# An antibody Fv against the bacterial ribonuclease P protein

The protein component of bacterial ribonuclease P presents a surface where lysines and arginines lie among hydrophobic side chains and a few aspartates. A binder has to cover the greasy patches without leaving the neighbouring charges buried and unpaired.

Target sequence: MLSKAQRLNKAHDFLRIKKQGSFFRTPYFKLAFLKRRDGFPTRIGFIVSNDLGKAVSRNLVRRRLRAIFRKNYDRISSSTDLILIGRIDLAQFDFARLMREVEKALLSARLFKNESL

Starting antibody: VH: QVQLVQSGAEVKKPGSSVKVSCKASGYTIASRSIHWVRQAPGQGLEWIGYINAKIFYDEYNQNFKDKATITADESTNTAYMELSSLRSEDTAFYFCARRYGGLDYWGQGTTVTVSS VL: DIQLTQSPSSLSASVGDRVTMSCKSSQSVLFIPENKNLLAWYQQKPGKAPKLLIYWASTLQSGVPSRFSGSGSGTDFTLTISSLQPEDIATYYCHQLLAGYTFGGGTKLEIK

In silico complex, binder last:
């Protein structure tokens, strides 16, 4: 469970990341992120598309993503605003596959902390 | 009433680029995905890609990822598709269409002709 | 990518006939979490944009005549016109919206 201080869910925050942030694209979803230098906690947000016209499976995808990011939170770069933007068809992945794809993307986008310095 | 109105026909030389517009009325363009579809003369329909501006997400047909760039301007309620490095085989009708279930509203189409 | 094969490529029928045409996908187009087949059918007349007839395999789009119906699931889908009208002369396309948004090659319908 991400704390209130670790959540990114306000419209103005999303717009700032769109304008000033960096992006990392996978075949299944996009990461949008902005590394801050303010010393405050990393904030995580999720956007899941509604292309099916109804919101039936979006909550399942969001719950799974929250669990994955909670597991990885302490490994993610400090003071970072990060959004995962995905399609509703992520609901077709099993949880283990979704977790592997998200962790691979975080690694490839250089969003894990440097541990060996 | 939902309506999509596309910009007019274009005649272009090989190697140039073109930007086709798709102006929405009767709804906010960012609220639904906008798809782009082409149809070469006498041929079937071919999906190019889409943008969902609300969620900052786009996706392209593999064959078009280096050819097409899809954007949207919420202030003018207009989507755009730019085609680069035009070749004669890019001569086609180009349609924009909104997704809500299927592709429920279509623009009238824009002819792009590429000839030397 | 999910490929869609339509058959026949062309079809000739008389006014009043029951007409069917097929769309087969190389992979299932079922969106399992919602139990919906993400398949649509379009009608296109010469010089015009396509018009949505059916979405989710069998749901009739608003304003489309009830003589049109869609059926099938998974990989095999059918568009049916229960009583062909002269204005139904067109090319018909199927379209999957699960992954890659591919179209079938079309079925051209003519009146005898």
């Amino acid at each position: 469970m991400l704390s209130k201080a670790q959540r990114l869910n306000k419209a103005h925050d999303f717009l700032r990341i769109k304008k000033q942030g960096s992006f990392f694209r996978t075949p299944y979803f996009k990461l949008a992120f902005l590394k801050r230098r303010d010393g405050f906690p990393t904030r995580i947000g999720f956007i899941v598309s509604n292309d099916l016209g109804k919101a039936v499976s979006r909550n399942l995808v969001r719950r799974r993503l929250r669990a994955i990011f909670r597991k990885n939170y302490d490994r993610i770069s400090s003071s970072t605003d990060l959004i995962l933007i995905g399609r509703i068809d992520l609901a077709q992945f099993d949880f283990a596959r979704l977790m592997r794809e998200v962790e691979k993307a975080l690694l490839s986008a250089r969003l894990f902390k440097n541990e060996s310095l | 009433q939902v309506q999509l109105v596309q910009s007019g026909a274009e005649v272009k030389k090989p190697g140039s680029s073109v930007k086709v517009s798709c102006k929405a009325s009767g709804y906010t363009i960012a609220s639904r995905s906008i798809h782009w579809v082409r149809q070469a003369p006498g041929q079937g329909l071919e999906w190019i890609g889409y943008i969902n501006a609300k969620i900052f997400y786009d996706e392209y047909n593999q064959n078009f990822k280096d050819k097409a760039t899809i954007t949207a301007d919420e202030s003018t309620n207009t989507a755009y598709m730019e085609l680069s490095s035009l070749r004669s085989e890019d001569t086609a009708f180009y349609f924009c269409a909104r997704r809500y279930g299927g592709l429920d509203y279509w623009g009238q189409g824009t002819t792009v002709t590429v000839s030397s | 990518d999910i490929q869609l094969t339509q058959s026949p490529s062309s079809l000739s029928a008389s006014v009043g006939d029951r007409v069917t045409m097929s769309c087969k996908s190389s992979q299932s187009v079922l969106f399992i979490p919602e139990n919906k087949n993400l398949l649509a059918w379009y009608q296109q007349k010469p010089g015009k944009a396509p018009k949505l007839l059916i979405y989710w395999a069998s749901t009739l789009q608003s304003g489309v005549p009830s003589r049109f119906s869609g059926s099938g699931s998974g990989t095999d889908f059918t568009l049916t016109i229960s009583s062909l009208q002269p204005e139904d002369i067109a090319t018909y396309y199927c379209h999957q919206l699960l992954a890659g948004y591919t179209f079938g090659g079309g079925t051209k319908l003519e009146i005898k």

Residues are numbered sequentially along each chain, not by an antibody scheme. All structures and binding outcomes here were computational predictions, and none was measured.

## Contacts across both chains

The first mutant combined heavy-chain S33->H/Y50->D/G101->N with light-chain W56->K. S33 had hydrogen-bonded to target D51, while the other three only grazed target R87, D51 and L52, respectively. It ranked far lower than the starting design, and no reliable complex emerged. The larger histidine may have disrupted the bond to D51, but no single mutation could be blamed.

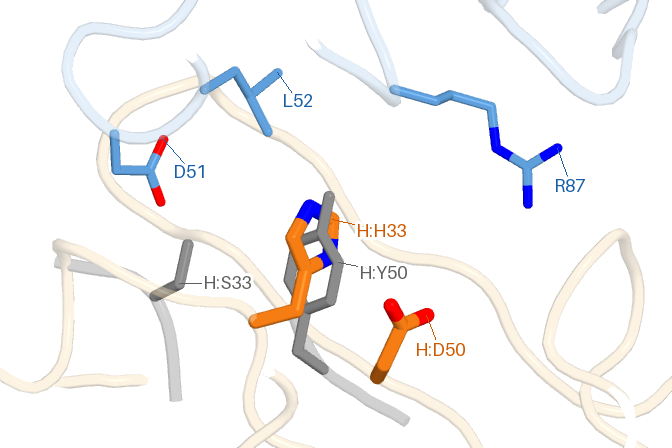
Heavy-chain S33->H/Y50->D near target D51, L52 and R87, with old side chains gray, new ones orange and target residues blue. The close-ups each come from a single predicted structure, whose polar contacts are dashed; only those that persist from model to model count as bonds in the text.

In light-chain F31->V/W56->R, the phenylalanine had rested against target L52, I88, D89 and Q92, and the tryptophan had brushed L52. The modelled interaction became much weaker, with no convincing pose. Valine probably could not span that patch, although the new arginine may also have hurt.

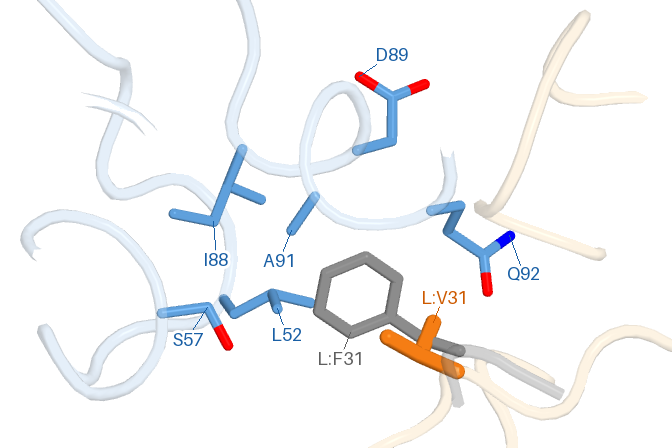
Light-chain F31->V, overlaid on the earlier pose, with target L52, I88, D89 and Q92.

Heavy-chain F56->D replaced a ring that lay against target K18 and I85, at a position whose backbone bonded to target K30. This alone was predicted to be very harmful, and the binding mode became uncertain. Aspartate might seem suited to two lysines, but their long stems probably offered nonpolar surface that a ring covered better.

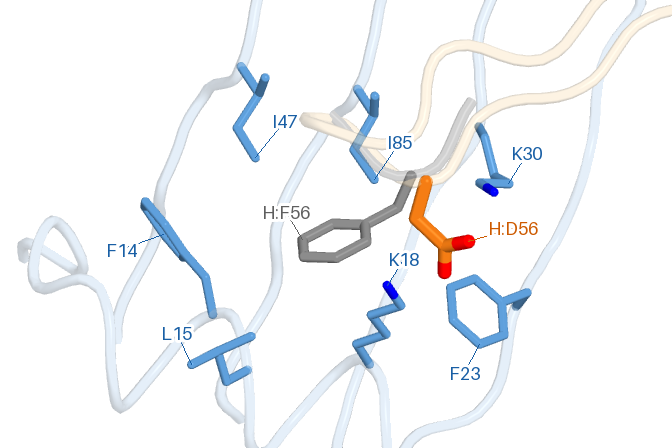
Heavy-chain F56->D, overlaid on the earlier pose, with target K18, K30 and I85.

Light-chain E34->Q altered a glutamate that touched target V56 and hydrogen-bonded to both the backbone and side chain of S57. The mutant ranked far lower and found no dependable pose. A carboxylate accepts hydrogen bonds at both oxygens, so an amide may have fitted this particular arrangement less well.

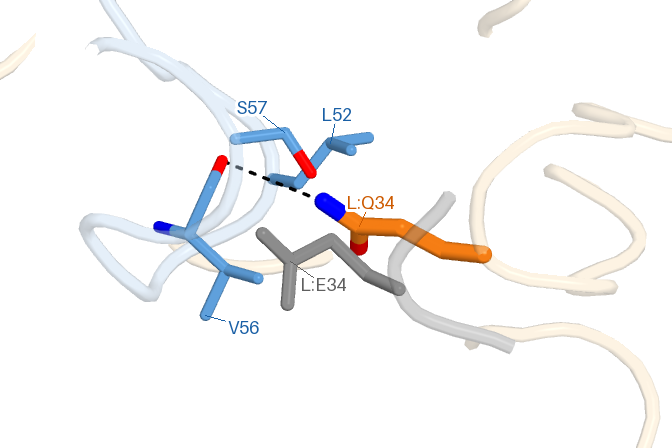
Light-chain E34->Q beside target L52, V56 and S57.

## CDR-H2 and the target's strands

Heavy-chain A53->P/F56->L changed an alanine that just reached target K18, along with the ring over K18 and I85. Predicted binding weakened sharply, leaving no trustworthy complex. Leucine may have been a poor substitute for the flat ring, or proline may have distorted the loop.

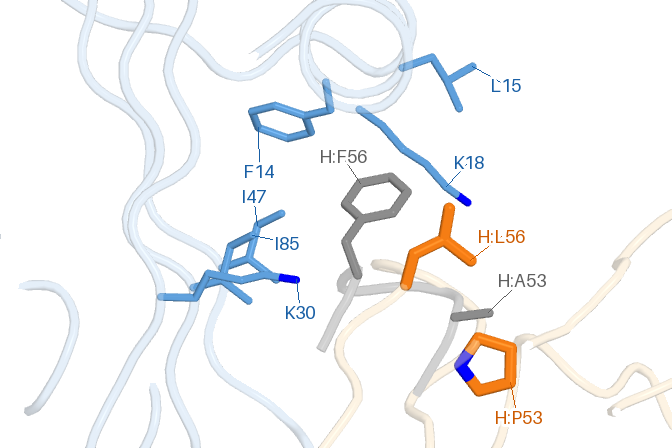
Heavy-chain A53->P/F56->L, overlaid on the earlier pose, near target K18, K30 and I85.

Next came heavy-chain R32->K/Y57->E with light-chain P33->R/E34->D. R32 had skimmed target N50, and Y57 had lain against target F29, K30 and R87. P33 had contacted target A91 and Q92, and E34 had held target S57. This mutant also ranked much lower, without a settled pose. Lost aromatic packing and a shorter reach to S57 were both plausible causes.

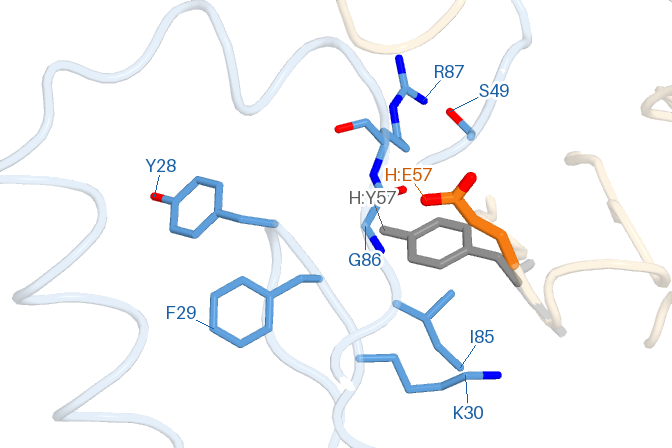
Heavy-chain Y57->E, overlaid on the earlier pose, with target F29, K30 and R87.

Heavy-chain I55->N/F56->L replaced an isoleucine seated on target I47, S49 and I85, plus the adjacent ring. The pair was predicted to do great harm, and no pose was credible. Asparagine probably suited those two isoleucines poorly, but its effect could not be separated from the leucine's. The starting design remained the current lead.

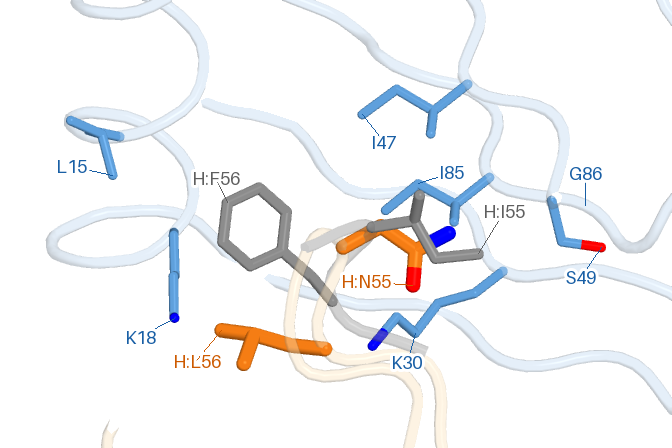
Heavy-chain I55->N/F56->L, overlaid on the earlier pose, near target K18, I47, S49 and I85.

## Around the target's D51 loop

Heavy-chain R99->A removed an arginine that touched target D51 and bonded to its backbone, while sitting close to the positive target R87. The modelled interaction got stronger, and this mutant became the current lead. Alanine still touched D51, which gained a backbone hydrogen bond from heavy-chain S33 and packing from heavy-chain Y100. In this setting, relief of repulsion or closer seating of the loop may have outweighed the lost bond.

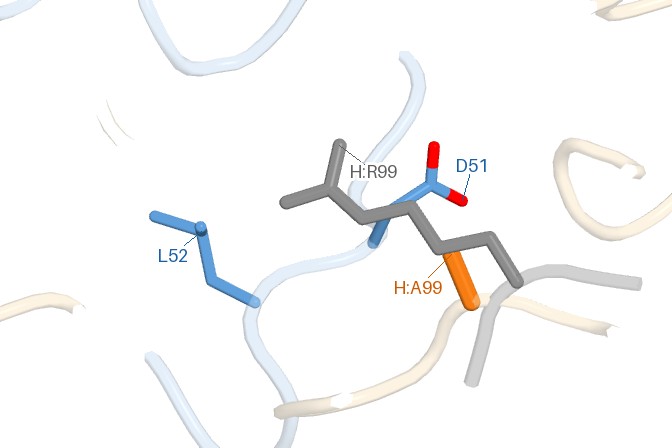
Heavy-chain R99->A beside target D51 and L52.

Light-chain E34->Q was tried on this lead, where the glutamate touched target A55 and S57 and bonded to the V56 and S57 backbones and the S57 side chain. It ranked lower. Glutamine merely rested on V56, and new packing by other binder residues on target K54, A55 and V56 apparently did not repay the missing hydrogen bonds.

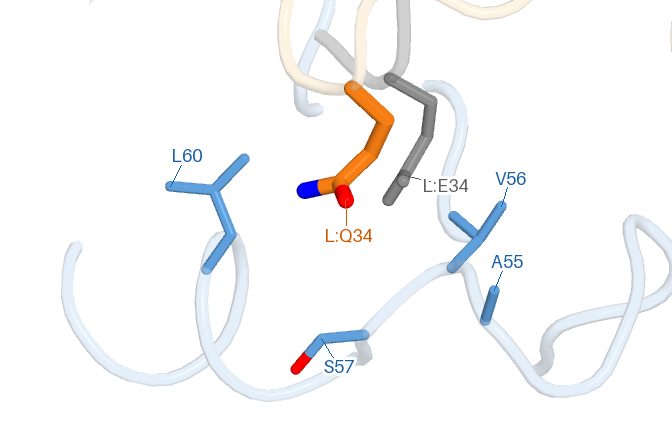
Light-chain E34->Q with target A55, V56 and S57.

Heavy-chain F56->D was also repeated, with the ring now contacting target K18 and the backbone still bonded to K30. The modelled interaction weakened greatly and the pose became unreliable, again suggesting a need for nonpolar bulk here.

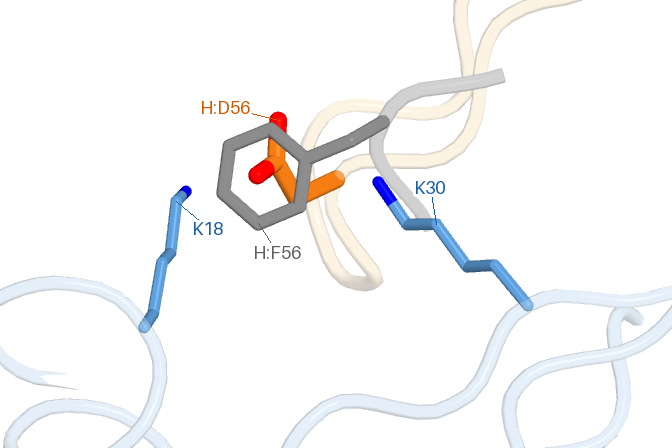
Heavy-chain F56->D between target K18 and K30.

## The light-chain loops and the target's R87

Heavy-chain A99->R was then combined with light-chain P33->V/L38->V/A99->R. The heavy-chain alanine had touched target D51. In the light chain, P33 had met target A91 and Q92, L38 had met target L52, and A99 had no steady partner. The combination ranked higher and was carried forward as the current lead.

Both valines and the restored heavy-chain arginine kept their positions' contacts. Light-chain R99 formed a salt bridge with target D89, bonded to the target P27 backbone and lay against target R87 despite their like charge. Heavy-chain Y57 gained target I85, while heavy-chain Y50 lost a bond to R87. The light-chain arginine was the likeliest contributor, though it was never tested alone. Evidently a better design did not require alanine at heavy-chain 99.

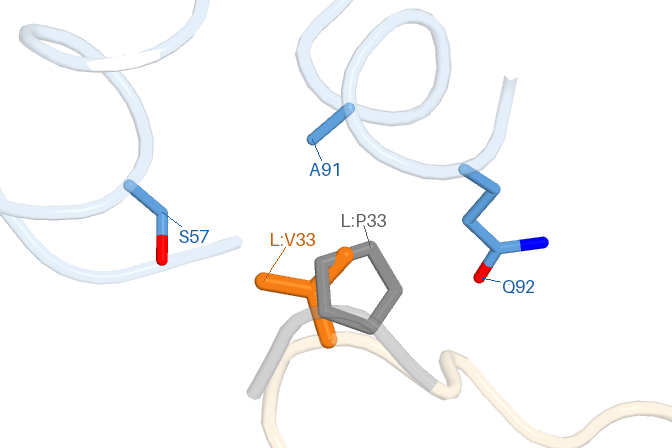
Light-chain P33->V near target S57, A91 and Q92.

Light-chain E34->Q now replaced a glutamate that lay along target G53 and K54 and bonded to the K54 backbone and to S57. The ranking was essentially unchanged, so the lead kept glutamate. Glutamine lost the other contacts but retained the S57 bond, which perhaps sufficed.

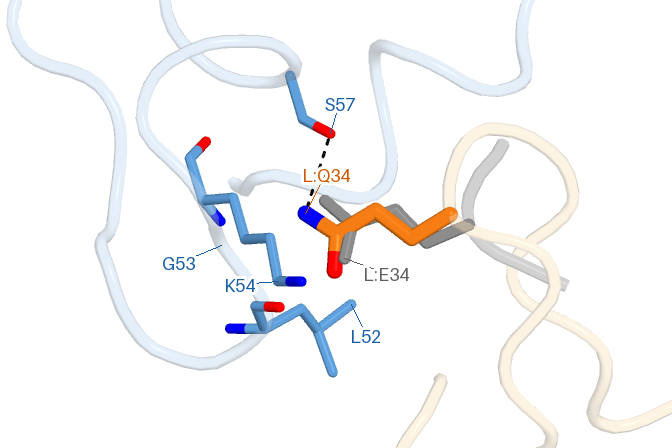
Light-chain E34->Q with target G53, K54 and S57.

Heavy-chain N52->D was paired with light-chain Y101->F. The asparagine had lightly touched target S49, N50 and D51, and the tyrosine had hydrogen-bonded to target R87. Together they were predicted to be helpful, giving a new lead.

D52 only grazed S49, while F101 lay against R87 and heavy-chain Y50 regained its bond to that arginine. Salt bridges appeared from heavy-chain D58 to target K30 and heavy-chain R99 to target D51. Heavy-chain S33 lost its bond to D51, and heavy-chain E59 its bridge to R87. The gain seemed to come from this wider rearrangement and could not be assigned to either mutation.

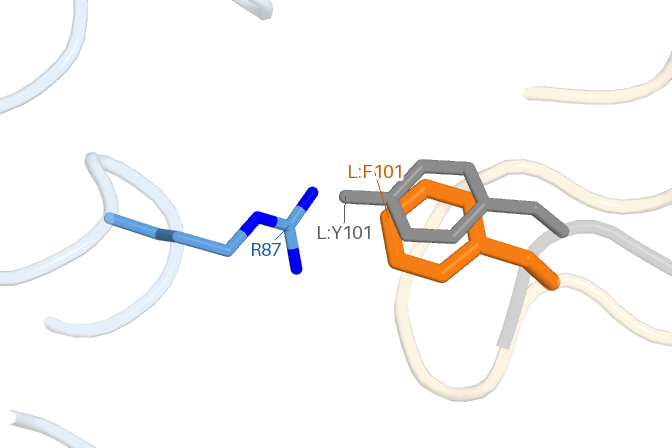
Light-chain Y101->F beside target R87.

On this lead, light-chain E34->Q again changed a glutamate contacting target G53, K54 and S57. It was predicted to be harmless but no improvement, and was not kept. Glutamine preserved the packing and the S57 bond, losing only the bond to the K54 backbone, so the charge appeared dispensable here.

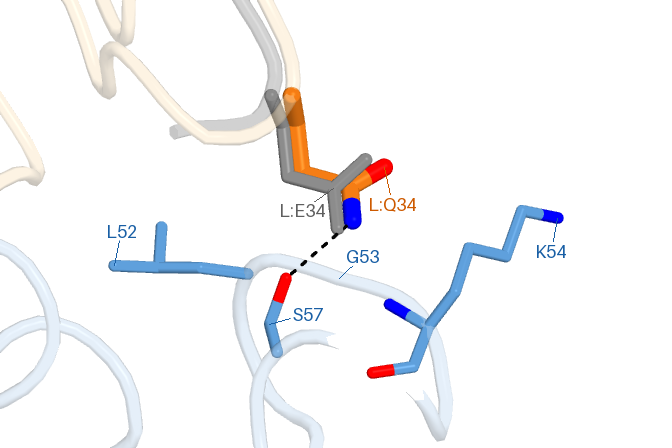
Light-chain E34->Q alongside target G53, K54 and S57.

Another mutant joined heavy-chain F56->D/Y100->H with light-chain R99->A/F101->Y. F56 had contacted target K18 and K30, and Y100 had no steady partner. Light-chain R99 had engaged target P27 and D89, and F101 had covered target R87. It ranked far lower. D56 did form a salt bridge with K18, but A99 scarcely reached D89, Y101 only brushed R87, and the heavy-chain Y50 bond and D58 bridge to K30 disappeared. One new ion pair apparently could not offset these losses.

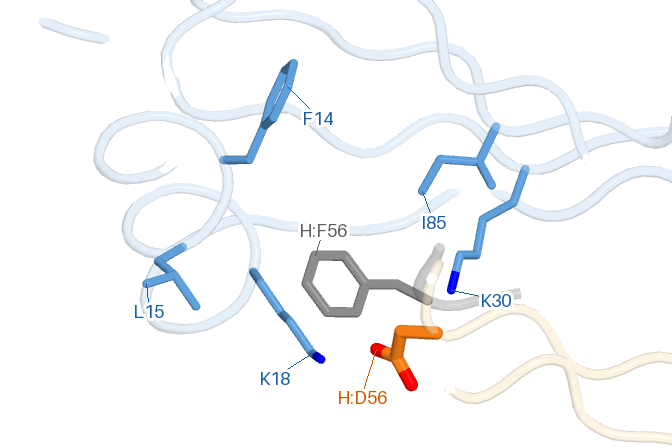
Heavy-chain F56->D near target K18, K30 and I85.

## What this surface wants

The best design carried heavy-chain N52->D and light-chain P33->V/L38->V/A99->R/Y101->F, with heavy-chain R99 restored. It ranked far higher than the start, although its predicted interface was only moderately certain.

Final antibody: VH: QVQLVQSGAEVKKPGSSVKVSCKASGYTIASRSIHWVRQAPGQGLEWIGYIDAKIFYDEYNQNFKDKATITADESTNTAYMELSSLRSEDTAFYFCARRYGGLDYWGQGTTVTVSS VL: DIQLTQSPSSLSASVGDRVTMSCKSSQSVLFIVENKNVLAWYQQKPGKAPKLLIYWASTLQSGVPSRFSGSGSGTDFTLTISSLQPEDIATYYCHQLLRGFTFGGGTKLEIK

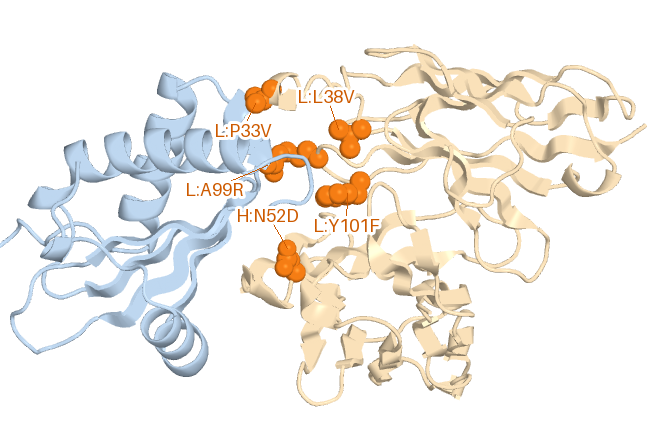
The whole final complex, with the target pale blue, the binder pale orange and side chains that differ from the start as orange spheres.

The predictions favored nonpolar and aromatic side chains at heavy-chain I55, F56 and Y57, over target I47, I85, F29 and the lysine stems, and at light-chain F31, over target L52 and I88. Only F56 among these was tested alone. They also favored charges with specific partners: heavy-chain D58 for target R25 and K30, heavy-chain R99 for target D51, and light-chain R99 for target D89. Target R87 was accommodated by the light-chain F101 ring and hydrogen bonds from heavy-chain Y50 and the light-chain L97 and L98 backbones.

Light-chain 34 did best when it hydrogen-bonded to target S57, which glutamate did throughout and glutamine only in the later leads. The change most clearly disfavored was trading the heavy-chain F56 ring for aspartate, however inviting the nearby lysines looked.